Our target was a putative pre-16S rRNA nuclease from Actinomycetota, possibly a single domain of it: MITKGRRLALDYGLVRIGVAVSDPDGQFVFPVTTLDSSDWESGLSDLIVEYSPVTLYIGYPITLTGNVGSAANLARDFAIEVSEKFHGPIRLIDERLSTKSAAMQLRDGGKREREARKEIDAVAASVLLEQALMTEKNTGQLAGSEIS

We started from this 65-residue minibinder: QRQYRRISAFGIRLLVEAIFKRRGEIDEDSKRAYAEGFREHFGEAAAEEFKKQFELERERRRRAQ

The predicted pose of the binder on its target:
């Protein structure tokens, strides 16, 4: 059974973490901010206080062969650390195609400044979250997989 | 509520393009509700920019068909 309320999505990367949030009914997604992957704990805690999410979705890249890559291992380790600060459901989502597709289209436009790259990351997190919400609607279950 | 988060016209365009790619053309009631969410999170100017970018993307896709 899916708990009603806002969802928060984290698009984990080695340098930056894009963040998006849903409305309480889970119908719309909004890019929120981008966190530094080396200094994220207080920022995430502040976001959890601000939005009171009922579920967290974390991007979890997997190779085309299904093997877990080094970035995917780091994302799983990150999710375990997040679980120490957030006690609701945390779901890992394979974002190989949807995140790269959106970002690739925007990067074809040329050179980007730091602020634009942050916005691209936050929008990518919102794409991840919208896909998760569609899965919830279509299946009646949370998207993605459990940490363990 | 106490203050709005910031988003540029570029960020709004990115989100609108992603909406069309994943959901197709959403109906007017859904567009209006989305714009209200933009107003709540980012303020009036962003909500108007969202509606503007939505119409531009709708027209762009019509021309491509």
């Amino acid at each position: 059974m899916i708990t009603k309320g806002r969802r928060l999505a984290l698009d984990y990367g080695l340098v930056r973490i894009g963040v998006a949030v849903s409305d309480p009914d889970g119908q719309f997604v909004f890019p929120v901010t981008t966190l530094d992957s080396s200094d994220w704990e207080s920022g995430l805690s502040d976001l959890i206080v601000e939005y009171s999410p009922v579920t967290l979705y974390i991007g979890y890249p997997i190779t085309l062969t299904g093997n877990v890559g080094s970035a995917a291992n780091l994302a799983r380790d990150f999710a375990i650390e997040v679980s120490e600060k957030f006690h609701g459901p945390i779901r890992l989502i394979d974002e190989r195609l949807s995140t790269k597709s959106a970002a690739m289209q925007l990067r074809d436009g040329g050179k980007r400044e730091r602020e634009a790259r942050k916005e691209i990351d936050a929008v990518a997190a919102s794409v991840l979250l919208e896909q998760a919400l569609m899965t919830e609607k279509n299946t009646g279950q949370l998207a993605g997989s459990e940490i363990s | 509520q106490r203050q709005y988060r910031r988003i540029s016209a570029f960020g709004i365009r990115l989100l609108v393009e992603a909406i069309f790619k994943r959901r197709g053309e959403i109906d007017e009631d859904s567009k209006r509700a989305y714009a209200e969410g933009f107003r709540e999170h980012f303020g009036e100017a962003a909500a108007e920019e969202f509606k503007k970018q939505f119409e531009l993307e709708r027209e762009r896709r019509r021309r491509a068909q």

Let's get our bearings at the site. The binder's first helix lay against a helical face of the target, where nonpolar L106, I120, V123 and V127 sat among acidic E119 and E130. Its second helix covered the target's aromatic F28 and F30, and its opening loop reached target E50 and Y51.

Each candidate was made from the best design so far, which I'll call the baseline. All the structures and binding effects came from computation, not measurement.

## F10L/K21M

The bottom line on F10L/K21M, both in the first helix, was much poorer predicted binding. Binder F10 had rested against target I120, whereas the smaller leucine met A116. M21 settled against target A102 and Q105, which the lysine had only grazed. Binder R22 also lost its contacts with target V127 and Q131, so the cost could not be pinned on one place.

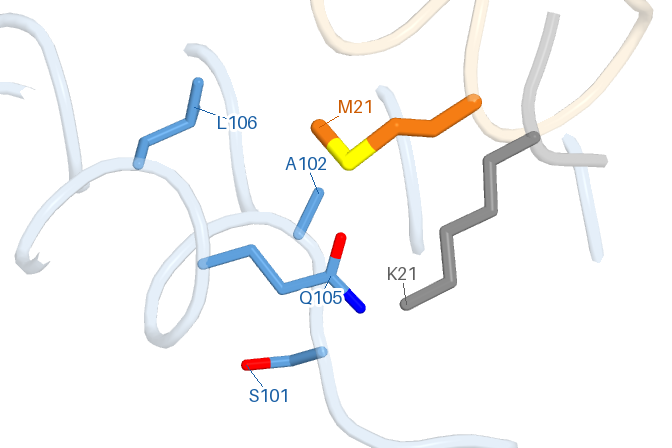
K21M beside target S101, A102, Q105 and L106, with the old side chain gray, the new one orange and target residues blue. Only one of the repeated predictions is pictured each time, with dashes for its possible hydrogen bonds; some don't hold up in repeat predictions, and the text doesn't count them.

## I7L/S8G

Against the target, the loop variant I7L/S8G was predicted to perform far worse than the baseline. L7 made fuller contact with target P31 than isoleucine had, but G8 kept only the backbone hydrogen bond to target E119, giving up the serine's additional bond. That loss, or glycine's flexibility, may have outweighed the extra packing.

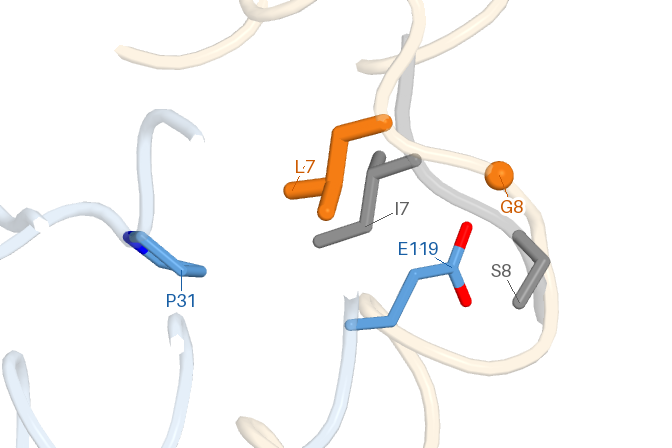
I7L/S8G near target P31 and E119.

## L15F/K21M

Next came L15F/K21M, in the first helix, and modelled binding was enhanced. Binder L15 had merely brushed the target, while the larger phenylalanine lay against target V29 and P31, plausibly filling a nonpolar gap. M21 again met target A102. Since K21M had also appeared in a losing pair, it is tempting to credit the ring, but neither change was tested alone. Both entered the baseline.

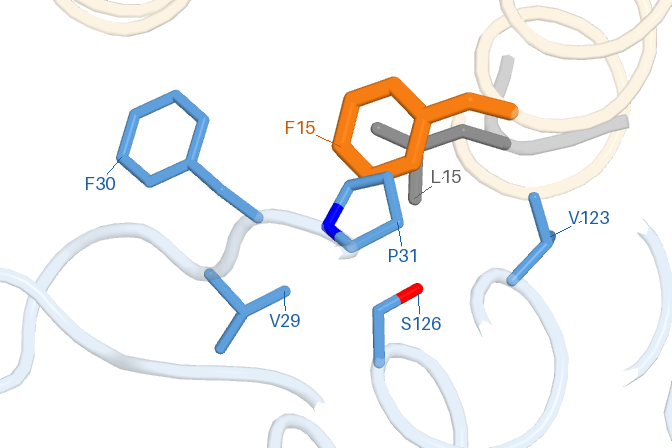
L15F among target V29, F30, P31, V123 and S126.

## G11L/R22Q

For G11L/R22Q, also in the first helix, the verdict was much poorer predicted binding. Leucine added contact with target P31, E119 and V123, but the backbone hydrogen bonds from binder positions 8 and 11 to target E119 disappeared. Q22 stayed against target V127 without the arginine's salt bridge to target E130. In this setting, the new packing apparently did not repay the lost polar contacts.

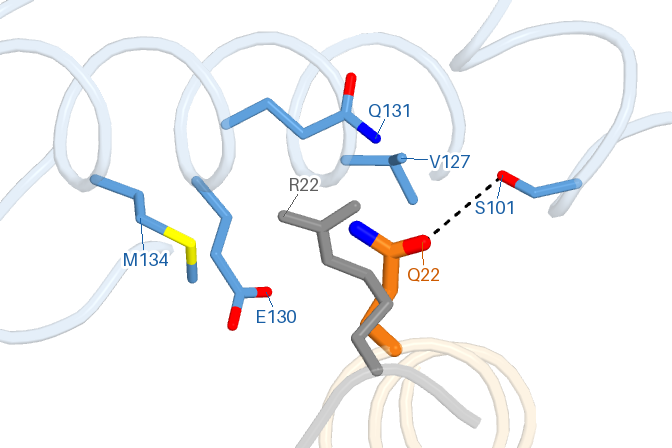
R22Q near target S101, V127, E130 and Q131.

## R22S/R23Y

The R22S/R23Y candidate was computed to perform worse than the baseline. Both of these first-helix arginines had formed salt bridges with target E130. The short serine scarcely reached it, while tyrosine offered contact and a hydrogen bond, but no charge. Removing both positive charges beside an acidic residue was a likely cost.

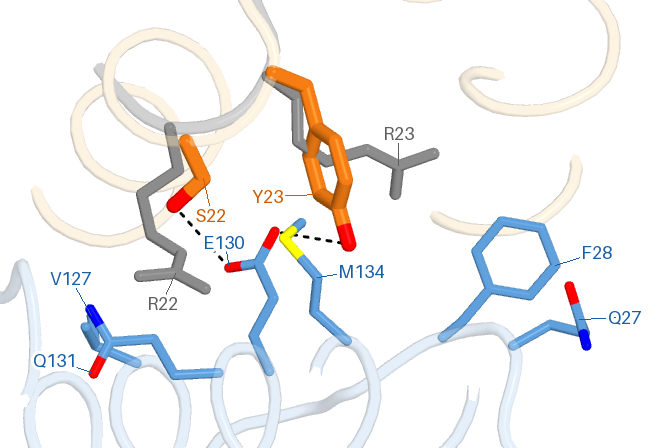
R22S/R23Y around target F28, V127, E130 and Q131.

## R2E/H41W

With R2E/H41W, in the opening loop and second helix, predicted binding was sharply diminished. Binder R2 had touched target E50, and glutamate, perhaps repelled, found no lasting partner. Tryptophan kept the histidine's neighbours, target F30 and Y51, and spread onto R6 and V21. However, the hydrogen bonds to target Y51 from binder positions 41 and 5 were lost, and the broader contact did not rescue the pair.

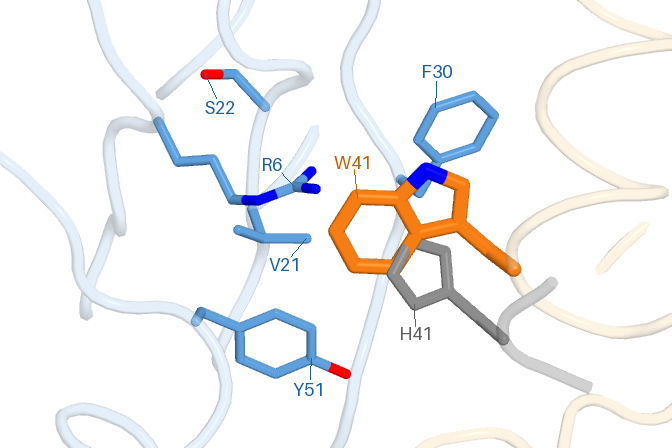
H41W among target R6, V21, F30 and Y51.

## H41L

The bottom line on H41L alone was improved predicted binding. Leucine remained against target F30 and Y51 while surrendering the histidine's hydrogen bond to Y51, so that bond was dispensable. A moderately sized nonpolar side chain probably suited these aromatic neighbours, being easier to bury than a polar ring. H41L joined L15F/K21M in the baseline.

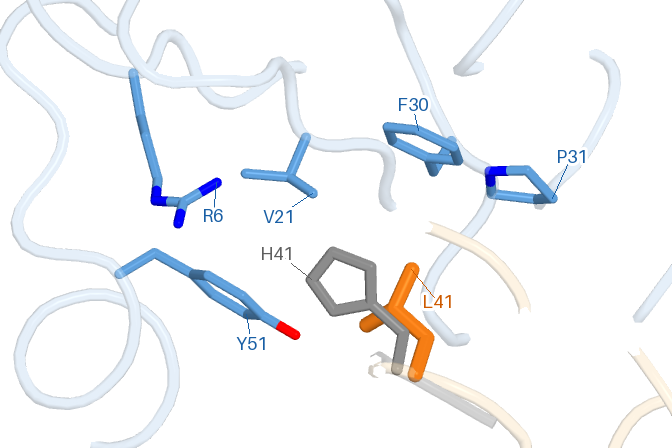
H41L among target V21, F30, P31 and Y51.

## G11L/R22Q with L41 present

On this baseline, G11L/R22Q was predicted to perform better, and it was carried forward. L11 traded the glycine's backbone hydrogen bond for contact with target P31, E119 and, this time, A122. Q22 left the arginine's partners, target V127 and E130, to rest against target A102 and hydrogen-bond to its backbone.

Recall that the same pair had fared far worse earlier, and only H41L distinguished the two candidates. Perhaps that change in the second helix let the first settle differently.

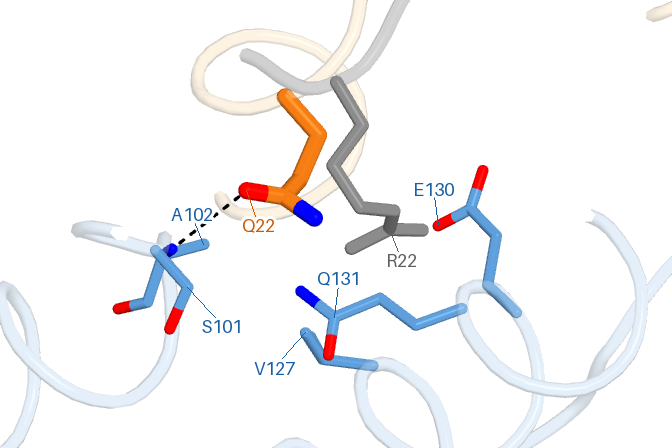
R22Q near target S101, A102, V127 and E130.

## L11H/F15Q

We then come to L11H/F15Q, which diminished modelled binding. In the first helix, H11 kept target E119 but lost the leucine's contacts with P31 and A122. Q15 stayed against target P31, as phenylalanine had, and added hydrogen bonds to target S126 and the V29 backbone. Polar groups must shed water to be buried, and those bonds may not have covered the price.

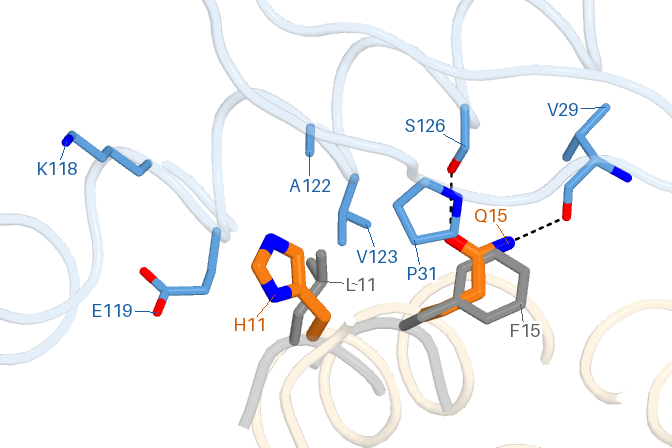
L11H/F15Q beside target V29, P31, E119, A122 and S126.

## Y34R

For Y34R, in the second helix, the upshot was essentially unaffected predicted binding. Tyrosine had touched target F28 and F30, whereas arginine kept only F28. Binder F15 gained contact with target V29 and S126, which may have compensated, or the tyrosine's contact with target F30 may have mattered little. The baseline kept Y34.

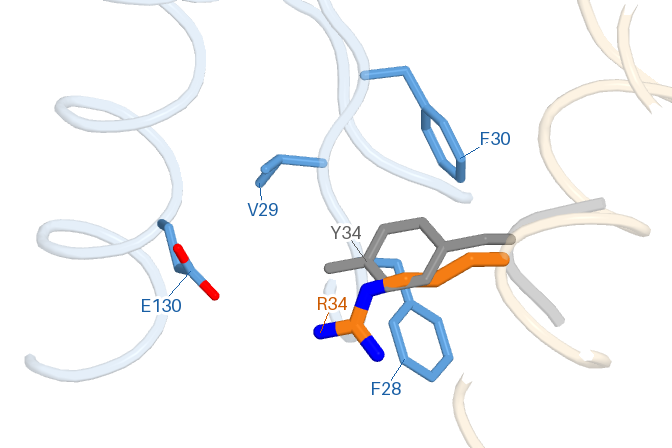
Y34R near target F28, V29, F30 and E130.

## E17R/F42W

The E17R/F42W candidate, with a change in each helix, was computed to perform far worse than the baseline. Binder E17 had formed a salt bridge with target R112; arginine instead paired with target E113 and touched L106. W42 added target F30 to the phenylalanine's contact with V32, while binder R5 lost its packing against target L47 and E50. Either the charge reversal or the larger ring could have been responsible.

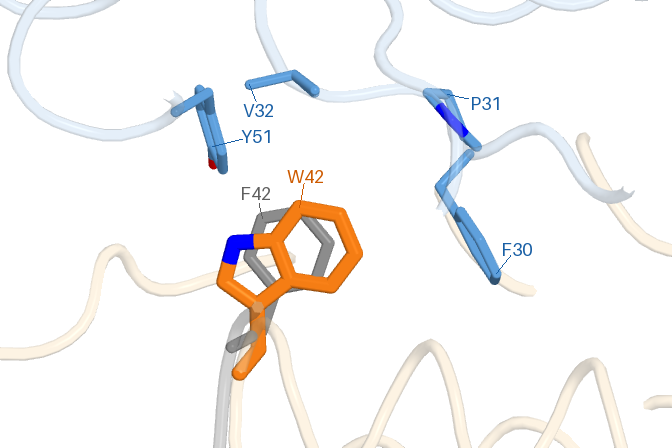
F42W beside target F30, P31, V32 and Y51.

## R5S/Y34F

Under R5S/Y34F, predicted binding was diminished. From the opening loop, binder R5 had lain along target L47 and E50, forming a salt bridge with the latter, and serine held on to neither. In the second helix, F34 preserved the tyrosine's contacts with target F28 and F30. That made the lost arginine the likelier cause, though the pair did not isolate it.

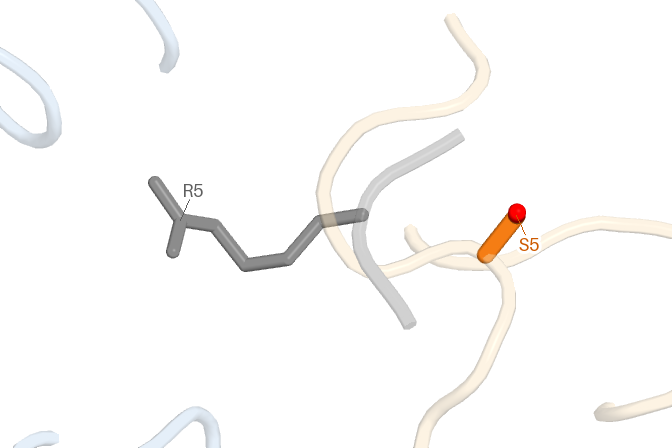
R5S, with the old binder laid onto the new pose and no target residue close enough to draw.

## R23K/F42Y

The verdict on R23K/F42Y was poorer predicted binding. Lysine preserved the first helix's salt bridge to target E130. In the second helix, tyrosine exchanged the phenylalanine's contact with target V32 for a hydrogen bond to the backbone of target P31. Binder R5 also lost packing, and binder Q22 its hydrogen bond, so these conservative-looking changes may have shifted the wider fit.

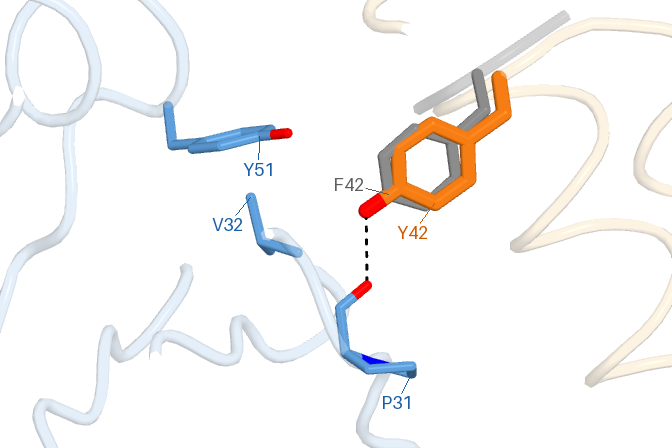
F42Y near target P31, V32 and Y51.

## A33K/L41F

The second-helix variant A33K/L41F was predicted to perform far worse than the baseline. K33 touched target F28, as alanine had, and F41 added target R6 to the leucine's contacts with V21, F30 and Y51. Binder L11 slipped off target A122. Crowding was possible, but the contacts did not clearly explain so large a drop.

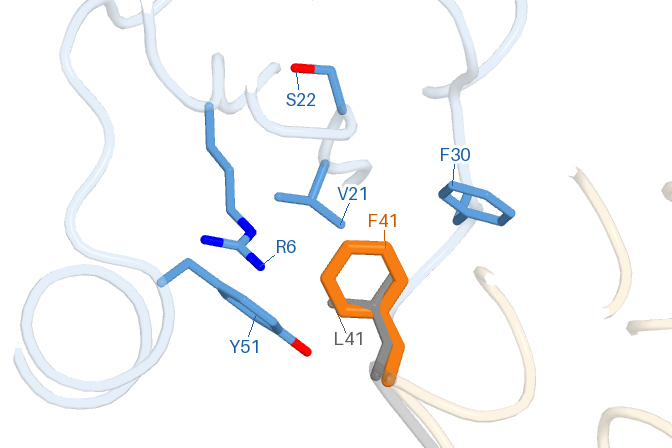
L41F among target R6, V21, F30 and Y51.

## R5I

Now consider R5I, in the opening loop, which diminished computed binding. Isoleucine found target V32 and T33, abandoning the arginine's contact with target L47 and its salt bridge to E50. Together with the serine candidate, this suggested that the position benefited from reach and positive charge, which nonpolar contact did not replace.

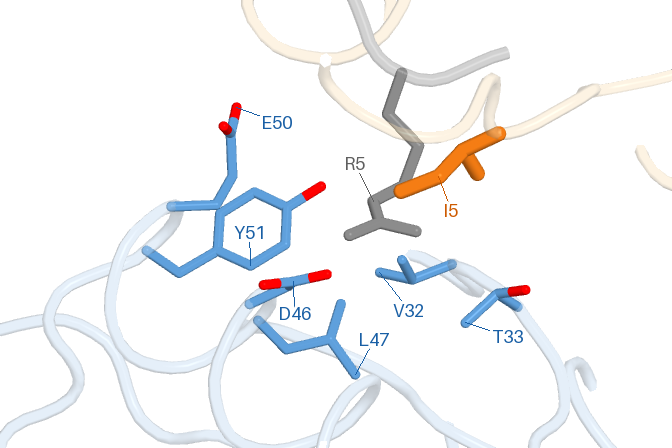
R5I near target V32, T33, L47 and E50.

## F10K

The bottom line on F10K was predicted binding about unchanged, and F10 stayed. This first-helix ring had rested against target A116 and E119. Lysine kept the E119 contact and hydrogen-bonded to the backbone of target E115. Its long, positively charged chain seemed an adequate substitute in these acidic surroundings.

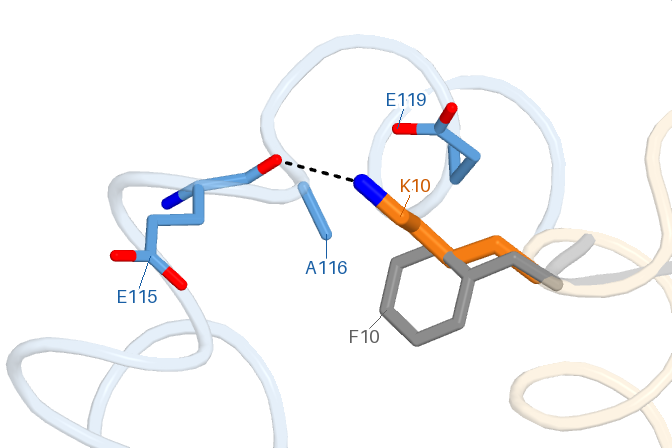
F10K beside target E115, A116 and E119.

## R23H/Y34V

The R23H/Y34V candidate was predicted to perform on par with the baseline and was not adopted. In the first helix, histidine replaced the salt bridge to target E130 with a hydrogen bond. In the second, valine kept target F28 but lost F30, just as arginine had there. Neither original side chain appeared essential.

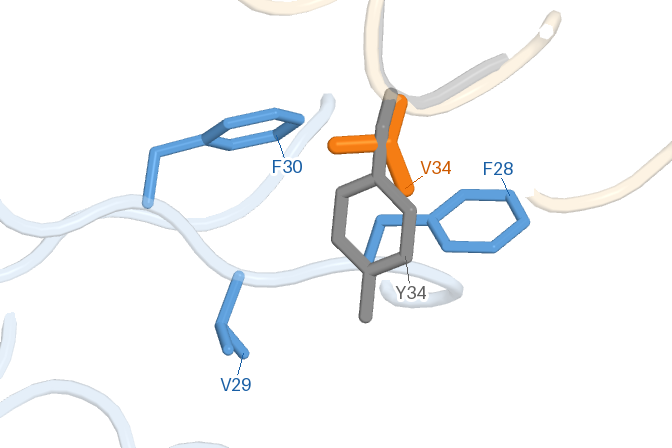
Y34V near target F28, V29 and F30.

## The design and its lessons

The best design carried G11L/L15F/K21M/R22Q/H41L and was predicted to bind far better than the start, with a confidently modelled interface: QRQYRRISAFLIRLFVEAIFMQRGEIDEDSKRAYAEGFRELFGEAAAEEFKKQFELERERRRRAQ

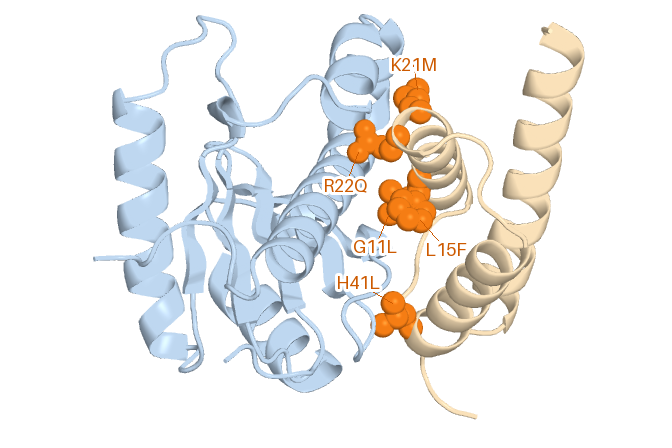
The whole final complex, with the target pale blue, the binder pale orange and side chains that differ from the start as orange spheres.

So what did this target want? Along the binder's first helix, the predictions favored nonpolar L11 and F15 around target P31, with M21 and hydrogen-bonding Q22 at target A102. These arrived in pairs, so their individual shares remained unknown, and G11L/R22Q helped only once L41 was present.

On the second helix, they favored leucine at 41 against target V21, F30 and Y51, alongside binder F38 on target F30 and binder F42 on target V32. Around this nonpolar centre, the best design paired binder R5 with target E50, binder E17 with target R112, and binder R23 with target E130, although a hydrogen bond seemed to serve at 23. Binder position 10 tolerated lysine, and position 34 arginine or valine.

The predictions argued against giving up R5. With less certainty, because the changes came paired, they also disfavored glycine at 8, polar residues at 11 and 15, charge reversal at 17, and bulky rings at 41 or anything larger than phenylalanine at 42. Above all, they favored side chains whose size and polarity suited their surroundings, since extra contacts or hydrogen bonds alone were no assurance of better predicted binding.